Mutations in a minibinder against 7,8-dihydroneopterin aldolase

The target is 7,8-dihydroneopterin aldolase from Pseudomonadota.

Target sequence: MDIVYIRGLKIPCTIGVWEWERRIKQTVIVDLEMATDVRSAAKRDRLDDALDYKAVATRVTEYVGSSEFKLVETLAENVAHTVLGEFKVSWVRVRINKRGALRGATDVGVVIERQAKS

Starting binder sequence: GYYELPNFPGVLVEQDEDGDYILYFKLEGDQEYTASASTEEDAKEIIKALKEYKKELEERERQ

Modelled complex:
């Protein structure tokens, strides 16, 4: 399975259950892995045949930046749903990193994998 | 290392290897909380919001 990936999207957003968290935008880090047909895109070296990862990154940044979910799990589910529903992507892996959420840890977060139903 | 930003005493700021800002603060009692930002300006916005929230908590106690 061929994968196009985006790593390290730093996006200020409202995330968390505490009342003080509802009032701020703190940075989450989003990683995406998306199934794509790399061989078909490479055959003619044409942009039209490739996954538009710039468009994916722009859309995910906009979506996450305007979101106000409480749980990182909910944010991850909705990011996956957005990618699968709006792009020609049959499978996505989403990592949400809520850096600084736990003192003593480098990061805390969630990783999910989702498929488009067919 | 830790440092305090001017005009926001009681909030400690650490910048990690990636350049991200980790904020340490208390709101009520001894519980310490953390939040993160990617830029100094975003960190300042967080601190401003937390200062306003703390004032609201103090007003709730008076009422």
């Amino acid at each position: 399975m061929d994968i196009v990936y985006i790593r390290g999207l730093k996006i200020p957003c409202t995330i968390g259950v505490w009342e003080w968290e509802r009032r701020i935008k703190q940075t989450v880090i989003v990683d995406l892995e998306m199934a794509t047909d790399v061989r078909s895109a490479a055959k003619r070296d044409r942009l039209d045949d490739a996954l538009d990862y710039k468009a994916v990154a722009t859309r995910v940044t906009e979506y996450v930046g305007s979101s106000e979910f409480k749980l990182v799990e909910t944010l991850a589910e909705n990011v996956a749903h957005t990618v699968l529903g709006e792009f020609k992507v049959s499978w996505v892996r989403v990592r949400i990193n809520k850096r600084g959420a736990l003192r003593g840890a480098t990061d805390v977060g969630v990783v999910i994998e989702r498929q488009a139903k067919s | 290392g830790y440092y305090e930003l001017p005009n926001f005493p009681g909030v400690l700021v650490e910048q990690d290897e990636d350049g991200d800002y980790i904020l340490y603060f208390k709101l009520e009692g001894d519980q310490e909380y953390t939040a993160s930002a990617s830029t100094e300006e975003d960190a300042k916005e967080i601190i401003k919001a937390l200062k306003e929230y703390k004032k609201e908590l103090e007003e709730r106690e008076r009422q």

Every structure and every change in binding described here comes from prediction, not measurement.

Swapping in D16Q+S36Q+Y53V is predicted to leave the starting design a far weaker binder. Binder position 16, on the first strand, loses its salt bridge to target R99. On the third strand, Q36 keeps the backbone pairing with target T27 but loses the hydrogen bond to target Q26. In the helix, V53 still meets target W20 and R23 but no longer reaches E19. Any of these losses could contribute, and the starting design remains the parent sequence, the best so far.

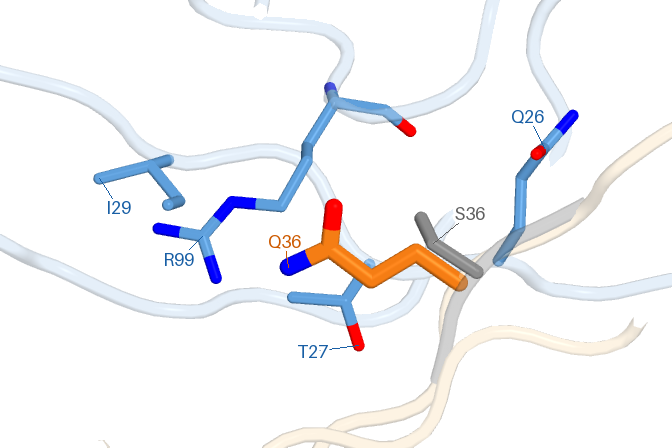
S36Q is shown with target Q26, T27, I29 and R99, with the old side chain gray, the new one orange and target residues blue. In every panel, a dashed line is a polar contact in that particular model; the discussion ignores those that don't recur across predictions.

The complex formed by the target and the binder bearing Y53R is likely far looser than with the parent sequence. The binder's tyrosine lies against target E19, W20 and R23 and hydrogen-bonds to E19, whereas the arginine cannot be placed reliably. A flexible cation is plausibly a poor substitute for a ring beside tryptophan and another arginine. Y53 stays.

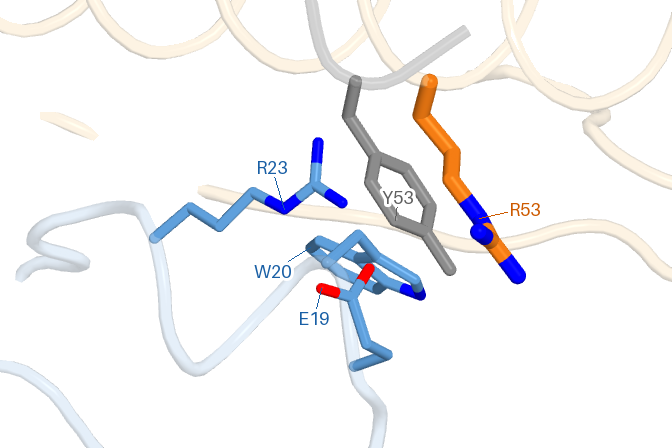
Y53R is shown with target E19, W20 and R23.

The next candidate, S36Y, is expected to strengthen the complex. The binder's serine hydrogen-bonds to the target backbone at T27 and R99. Tyrosine gives up those bonds but preserves the strand pairing, lays its ring against target T27, I29 and R99, and makes its own hydrogen bond to R99. The added packing seems to outweigh the losses, which include the salt bridge from binder D20 to target R99. This candidate becomes the parent sequence.

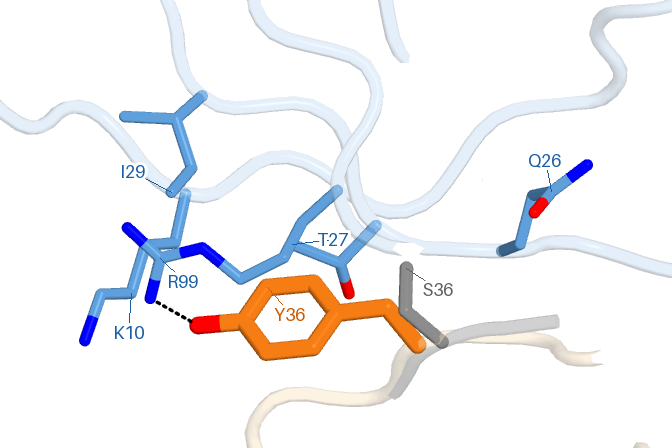
S36Y is shown with target K10, Q26, T27, I29 and R99.

The Y24I+D42N+A49T variant is predicted to bind more tightly than the parent sequence. In the binder's helix, D42 only grazes target P12, while N42 rests against it and hydrogen-bonds to target T27 and the backbone of K25. An amide can donate hydrogen bonds, as a carboxylate cannot. Binder T49 settles against target R23 and I24, which alanine hardly reaches, and binder position 24, on the second strand, remains peripheral. The helix mutations are the likelier contributors, though neither is isolated. All three are carried forward.

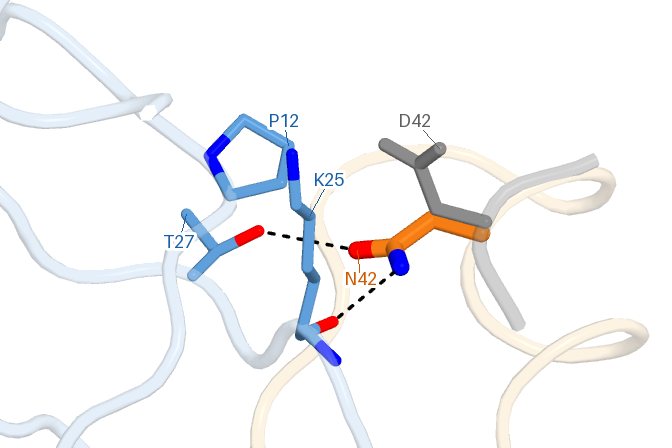
D42N is shown with target P12, K25 and T27.

What is modeled next is Y36S+T39S+N42D, and it appears to impair binding. Binder position 36 loses its packing against target T27, I29 and R99, and position 42 loses its hydrogen bonds to target K25 and T27. Binder loop position 39 makes no lasting contact either way. The two reversions probably account for the decline, and the candidate is set aside.

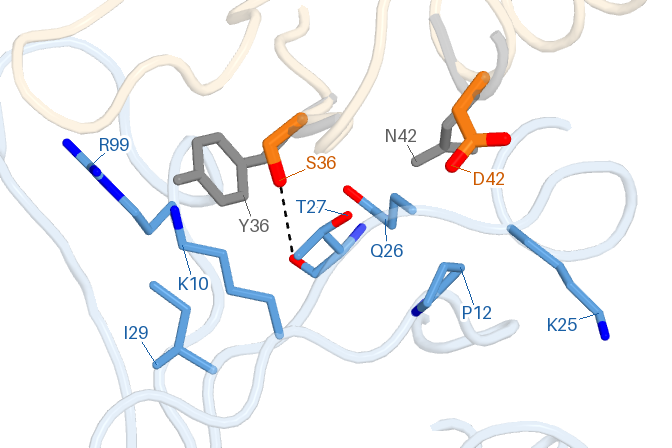
Y36S and N42D are shown with target residues including P12, K25, T27, I29 and R99.

When Y3E+E4R+Y33F is introduced into the parent sequence, predicted binding holds about steady. Binder loop positions 3 and 4 do not engage the target, which may explain why their charges matter so little. On the third strand, F33 lies against target W18 and W20 just as tyrosine does. The parent sequence is retained.

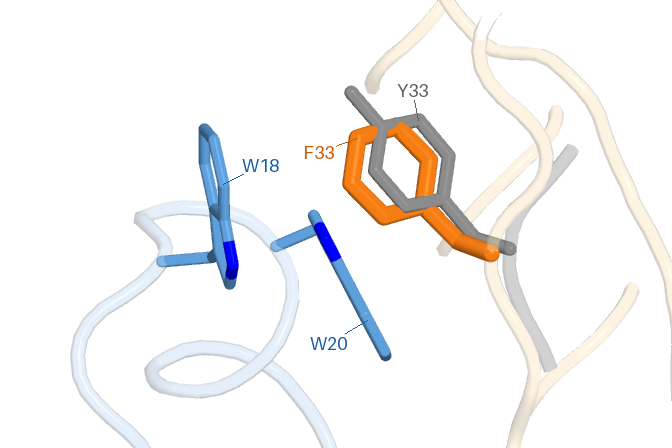
Y33F is shown with target W18 and W20.

Swapping in Y33F+E45D+R62K is expected to leave an about equally good binder. The ring at binder position 33 again meets target W18 and W20. The helix mutations at 45 and 62 conserve charge at sites with no persistent target contact. None is kept.

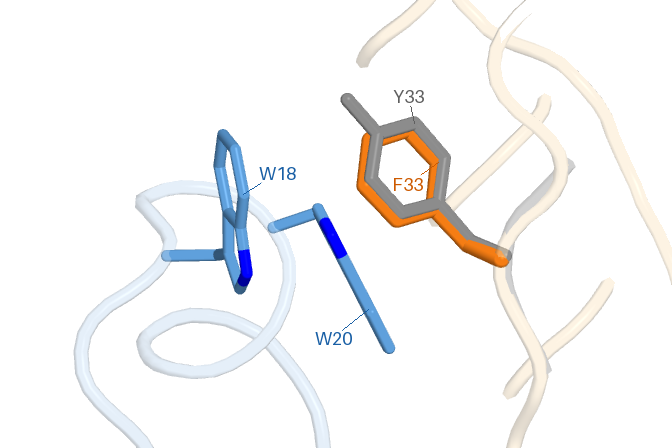
Target W18 and W20 are drawn beside Y33F.

The complex with the binder bearing V11F+Y21F+Y33F is likely little different from that with the parent sequence. Binder positions 11, in a loop, and 21, on the second strand, stay out of the interface, while F33 preserves the tryptophan contacts. New packing elsewhere, including binder Q31 against target W18, brings no evident benefit, and the parent sequence stands.

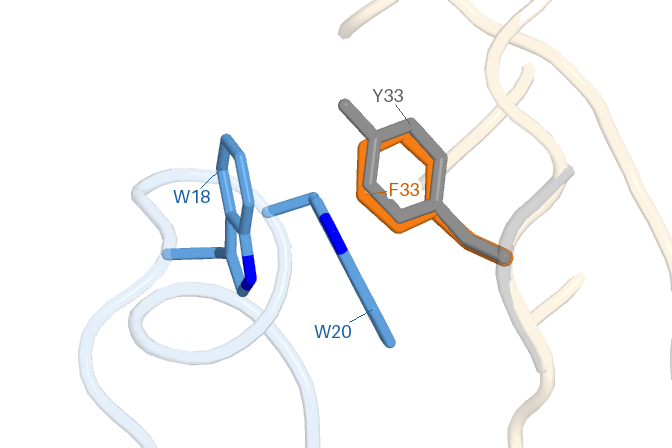
The Y33F mutation appears with target W18 and W20.

Y33F alone is expected to leave the complex essentially unchanged. Either ring covers target W18 and W20, so the tyrosine hydroxyl appears dispensable. With no accompanying mutation to mask an effect, this candidate supports what the combinations suggest. The binder keeps Y33.

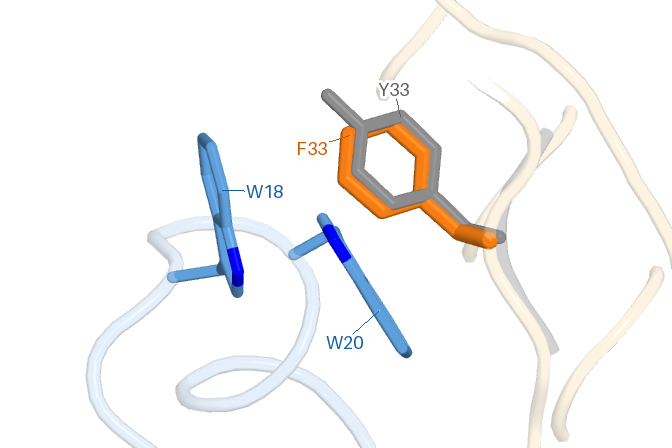
A close-up shows Y33F and target W18 and W20.

The E61A variant is predicted to bind about as tightly as the parent sequence. Neither glutamate nor alanine at this position, late in the binder's helix, holds a contact with the target, so the lost charge presumably has little bearing on recognition. The mutation is not adopted.

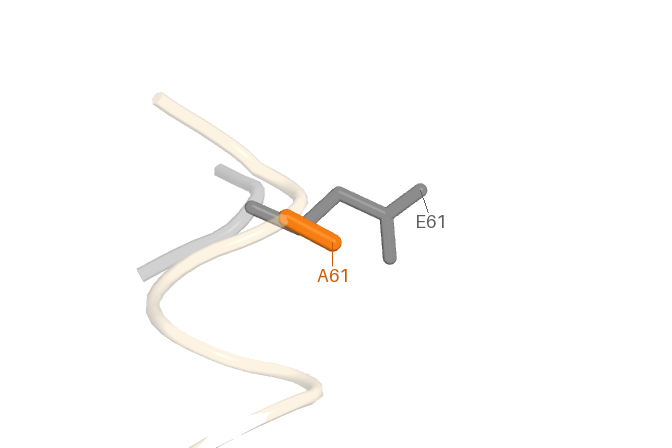
E61A is shown, with no target residue near enough to draw.

The mutation modeled in this case is Y36S alone, and it appears to weaken binding. Serine maintains the backbone pairing with target T27 but lacks the ring's packing against T27, I29 and R99. Binder D20 regains its salt bridge to target R99, while binder D18 loses one to target K10. Because binder N42 is still present, the comparison isolates the value of Y36, which stays.

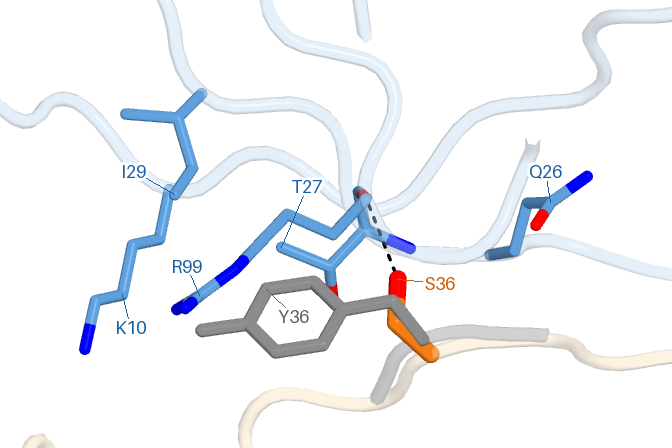
Y36S is shown with target K10, Q26, T27, I29 and R99.

When T34Y+Y36W+I46F is introduced, computed binding declines sharply. On the binder's third strand, Y34 trades a hydrogen bond to the backbone of target G100 for one to R103, and W36 keeps the tyrosine's contacts while adding target K10. In the helix, F46 leaves target K25 and Q26 for W20, and binder L50 loses its contact with that tryptophan. Three larger side chains may disturb a close fit, although no single one can be blamed. All are discarded.

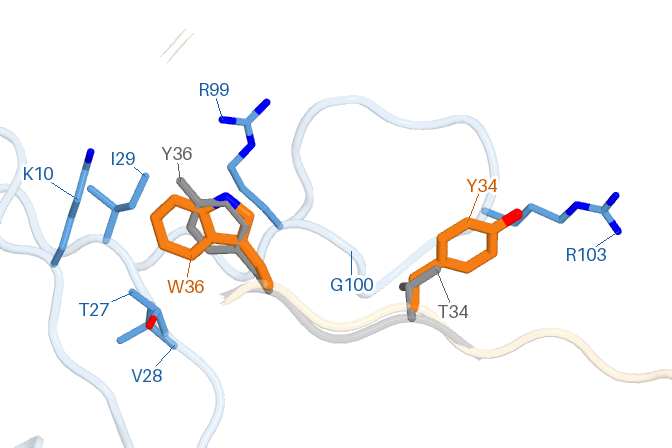
Y36W and T34Y are shown with target residues including K10, T27, I29, R99, G100 and R103.

Swapping in S38A is predicted to leave the binder about as good as before. Alanine in this binder loop still sits against target K10 and T27 but lacks the serine's hydrogen bonding to T27. That bonding seems to add little, perhaps because water can replace it. The parent sequence keeps S38.

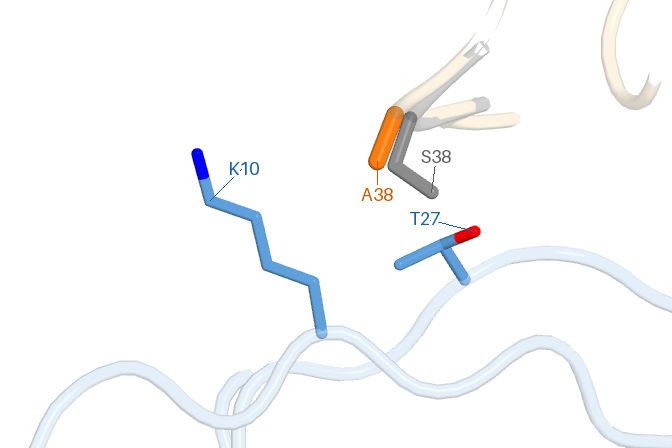
S38A is shown with target K10 and T27.

The complex formed with the binder bearing Y21F is likely about as tight as with the parent sequence. The mutation removes a hydroxyl from the binder's second strand, at a site where neither ring has a stable target contact. It is not carried forward.

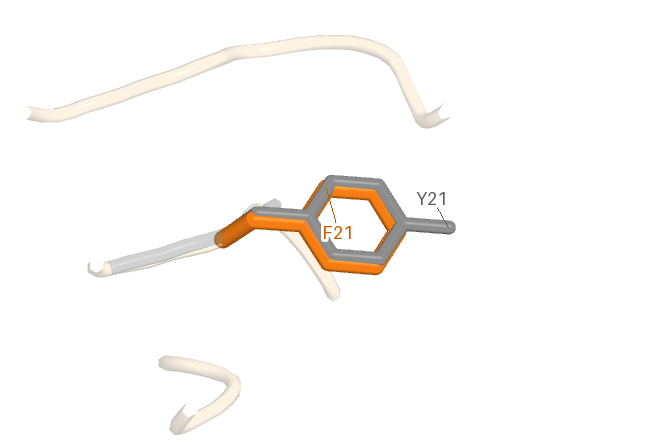
Y21F is shown, with no target residue close enough to include.

Y36P+S38A+N42Q is expected to weaken the complex greatly. Binder P36 retains a backbone hydrogen bond with target T27 and touches Q26 and R99, but loses the packing against T27 and I29. Proline also generally suits strands poorly. Binder Q42 still bonds to target T27, yet loses P12 and the K25 backbone. Since S38A is tolerated alone, the other two mutations are the likelier causes. The parent sequence is unchanged.

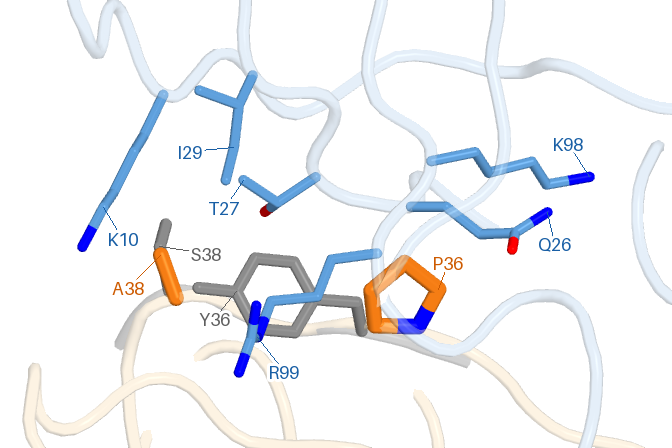
Y36P and S38A are shown with target K10, Q26, T27, I29, K98 and R99.

The L27M+Y33I+E56K variant is predicted to bind far less tightly than the parent sequence. Binder loop residue 27 and nearby F25 both lose target W20, while I33 keeps W20 but loses W18. In the helix, K56 replaces a salt bridge to target R23 with a close approach of like charges, and binder Y53 and R60 lose their polar links to target E19. Poorer packing and repulsion may both contribute, and the candidate is dropped.

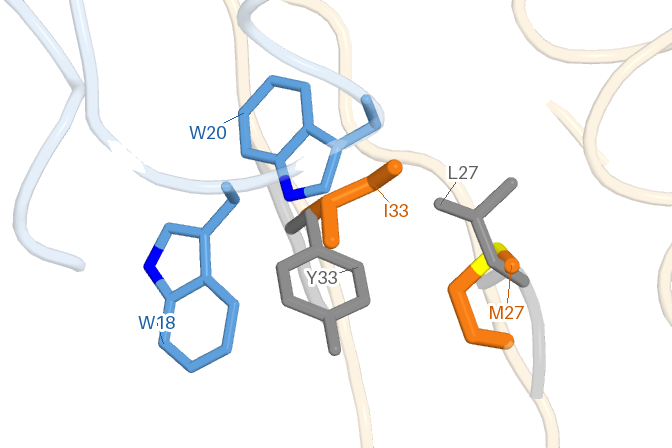
Y33I and L27M are shown with target W18 and W20.

What is modeled here is A35T, and it appears to leave binding largely unaffected. Alanine on the binder's third strand only brushes target W20, I24 and Q26. Threonine presses against W20 and hydrogen-bonds to Q26, while binder I46 loses touch with target K25. The contacts do not clearly explain the lack of gain, and A35 stays.

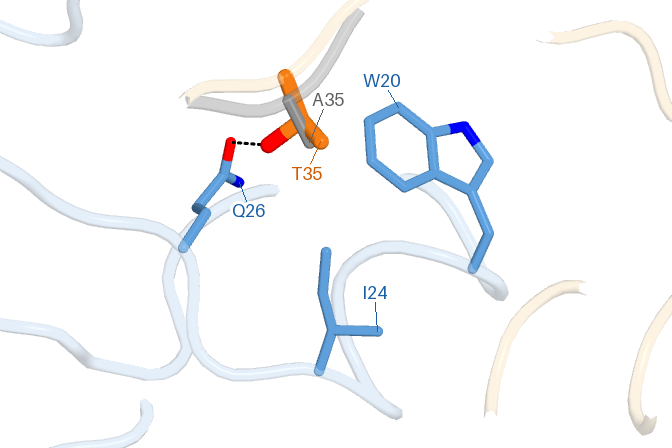
A35T is shown with target W20, I24 and Q26.

The best design overall carries Y24I+S36Y+D42N+A49T. It is predicted to bind far better than the starting design, and its interface is modeled with confidence.

Final binder sequence: GYYELPNFPGVLVEQDEDGDYILIFKLEGDQEYTAYASTEENAKEIIKTLKEYKKELEERERQ

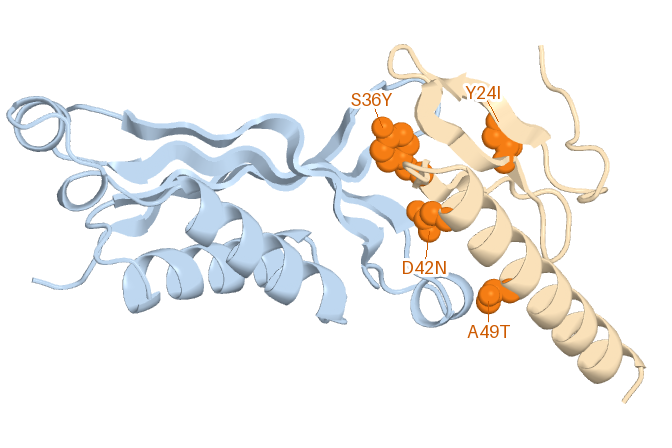
The final complex is shown with the target pale blue, the binder pale orange and side chains that differ from the start as orange spheres.

The predictions favor a binder whose strand pairs with target T27 and presents tyrosine at position 36 to target T27, I29 and R99. They also favor a helix with a short amide, N42, beside target P12, K25 and T27, and T49 against target R23 and I24, although these two arrive together. Around target W18 and W20, the preferred binder offers a hydrophobic surface of F25, L27, L50 and either tyrosine or phenylalanine at 33, with Y53 spanning target E19, W20 and R23. Complementary charges complete the interface: binder D16, D18 and D20 face the target's K10 and R99, binder E56 pairs with target R23, and binder R60 with target E19.

The predictions disfavor serine at binder position 36 and arginine at 53. On evidence from combinations only, they also argue against proline at 36, enlarging 34, 36 and 46 together, removing the ring at 33, and placing a positive charge at 56. Alanine at 38, threonine at 35 and most of the mutations tried away from the interface are tolerated, but bring no predicted gain.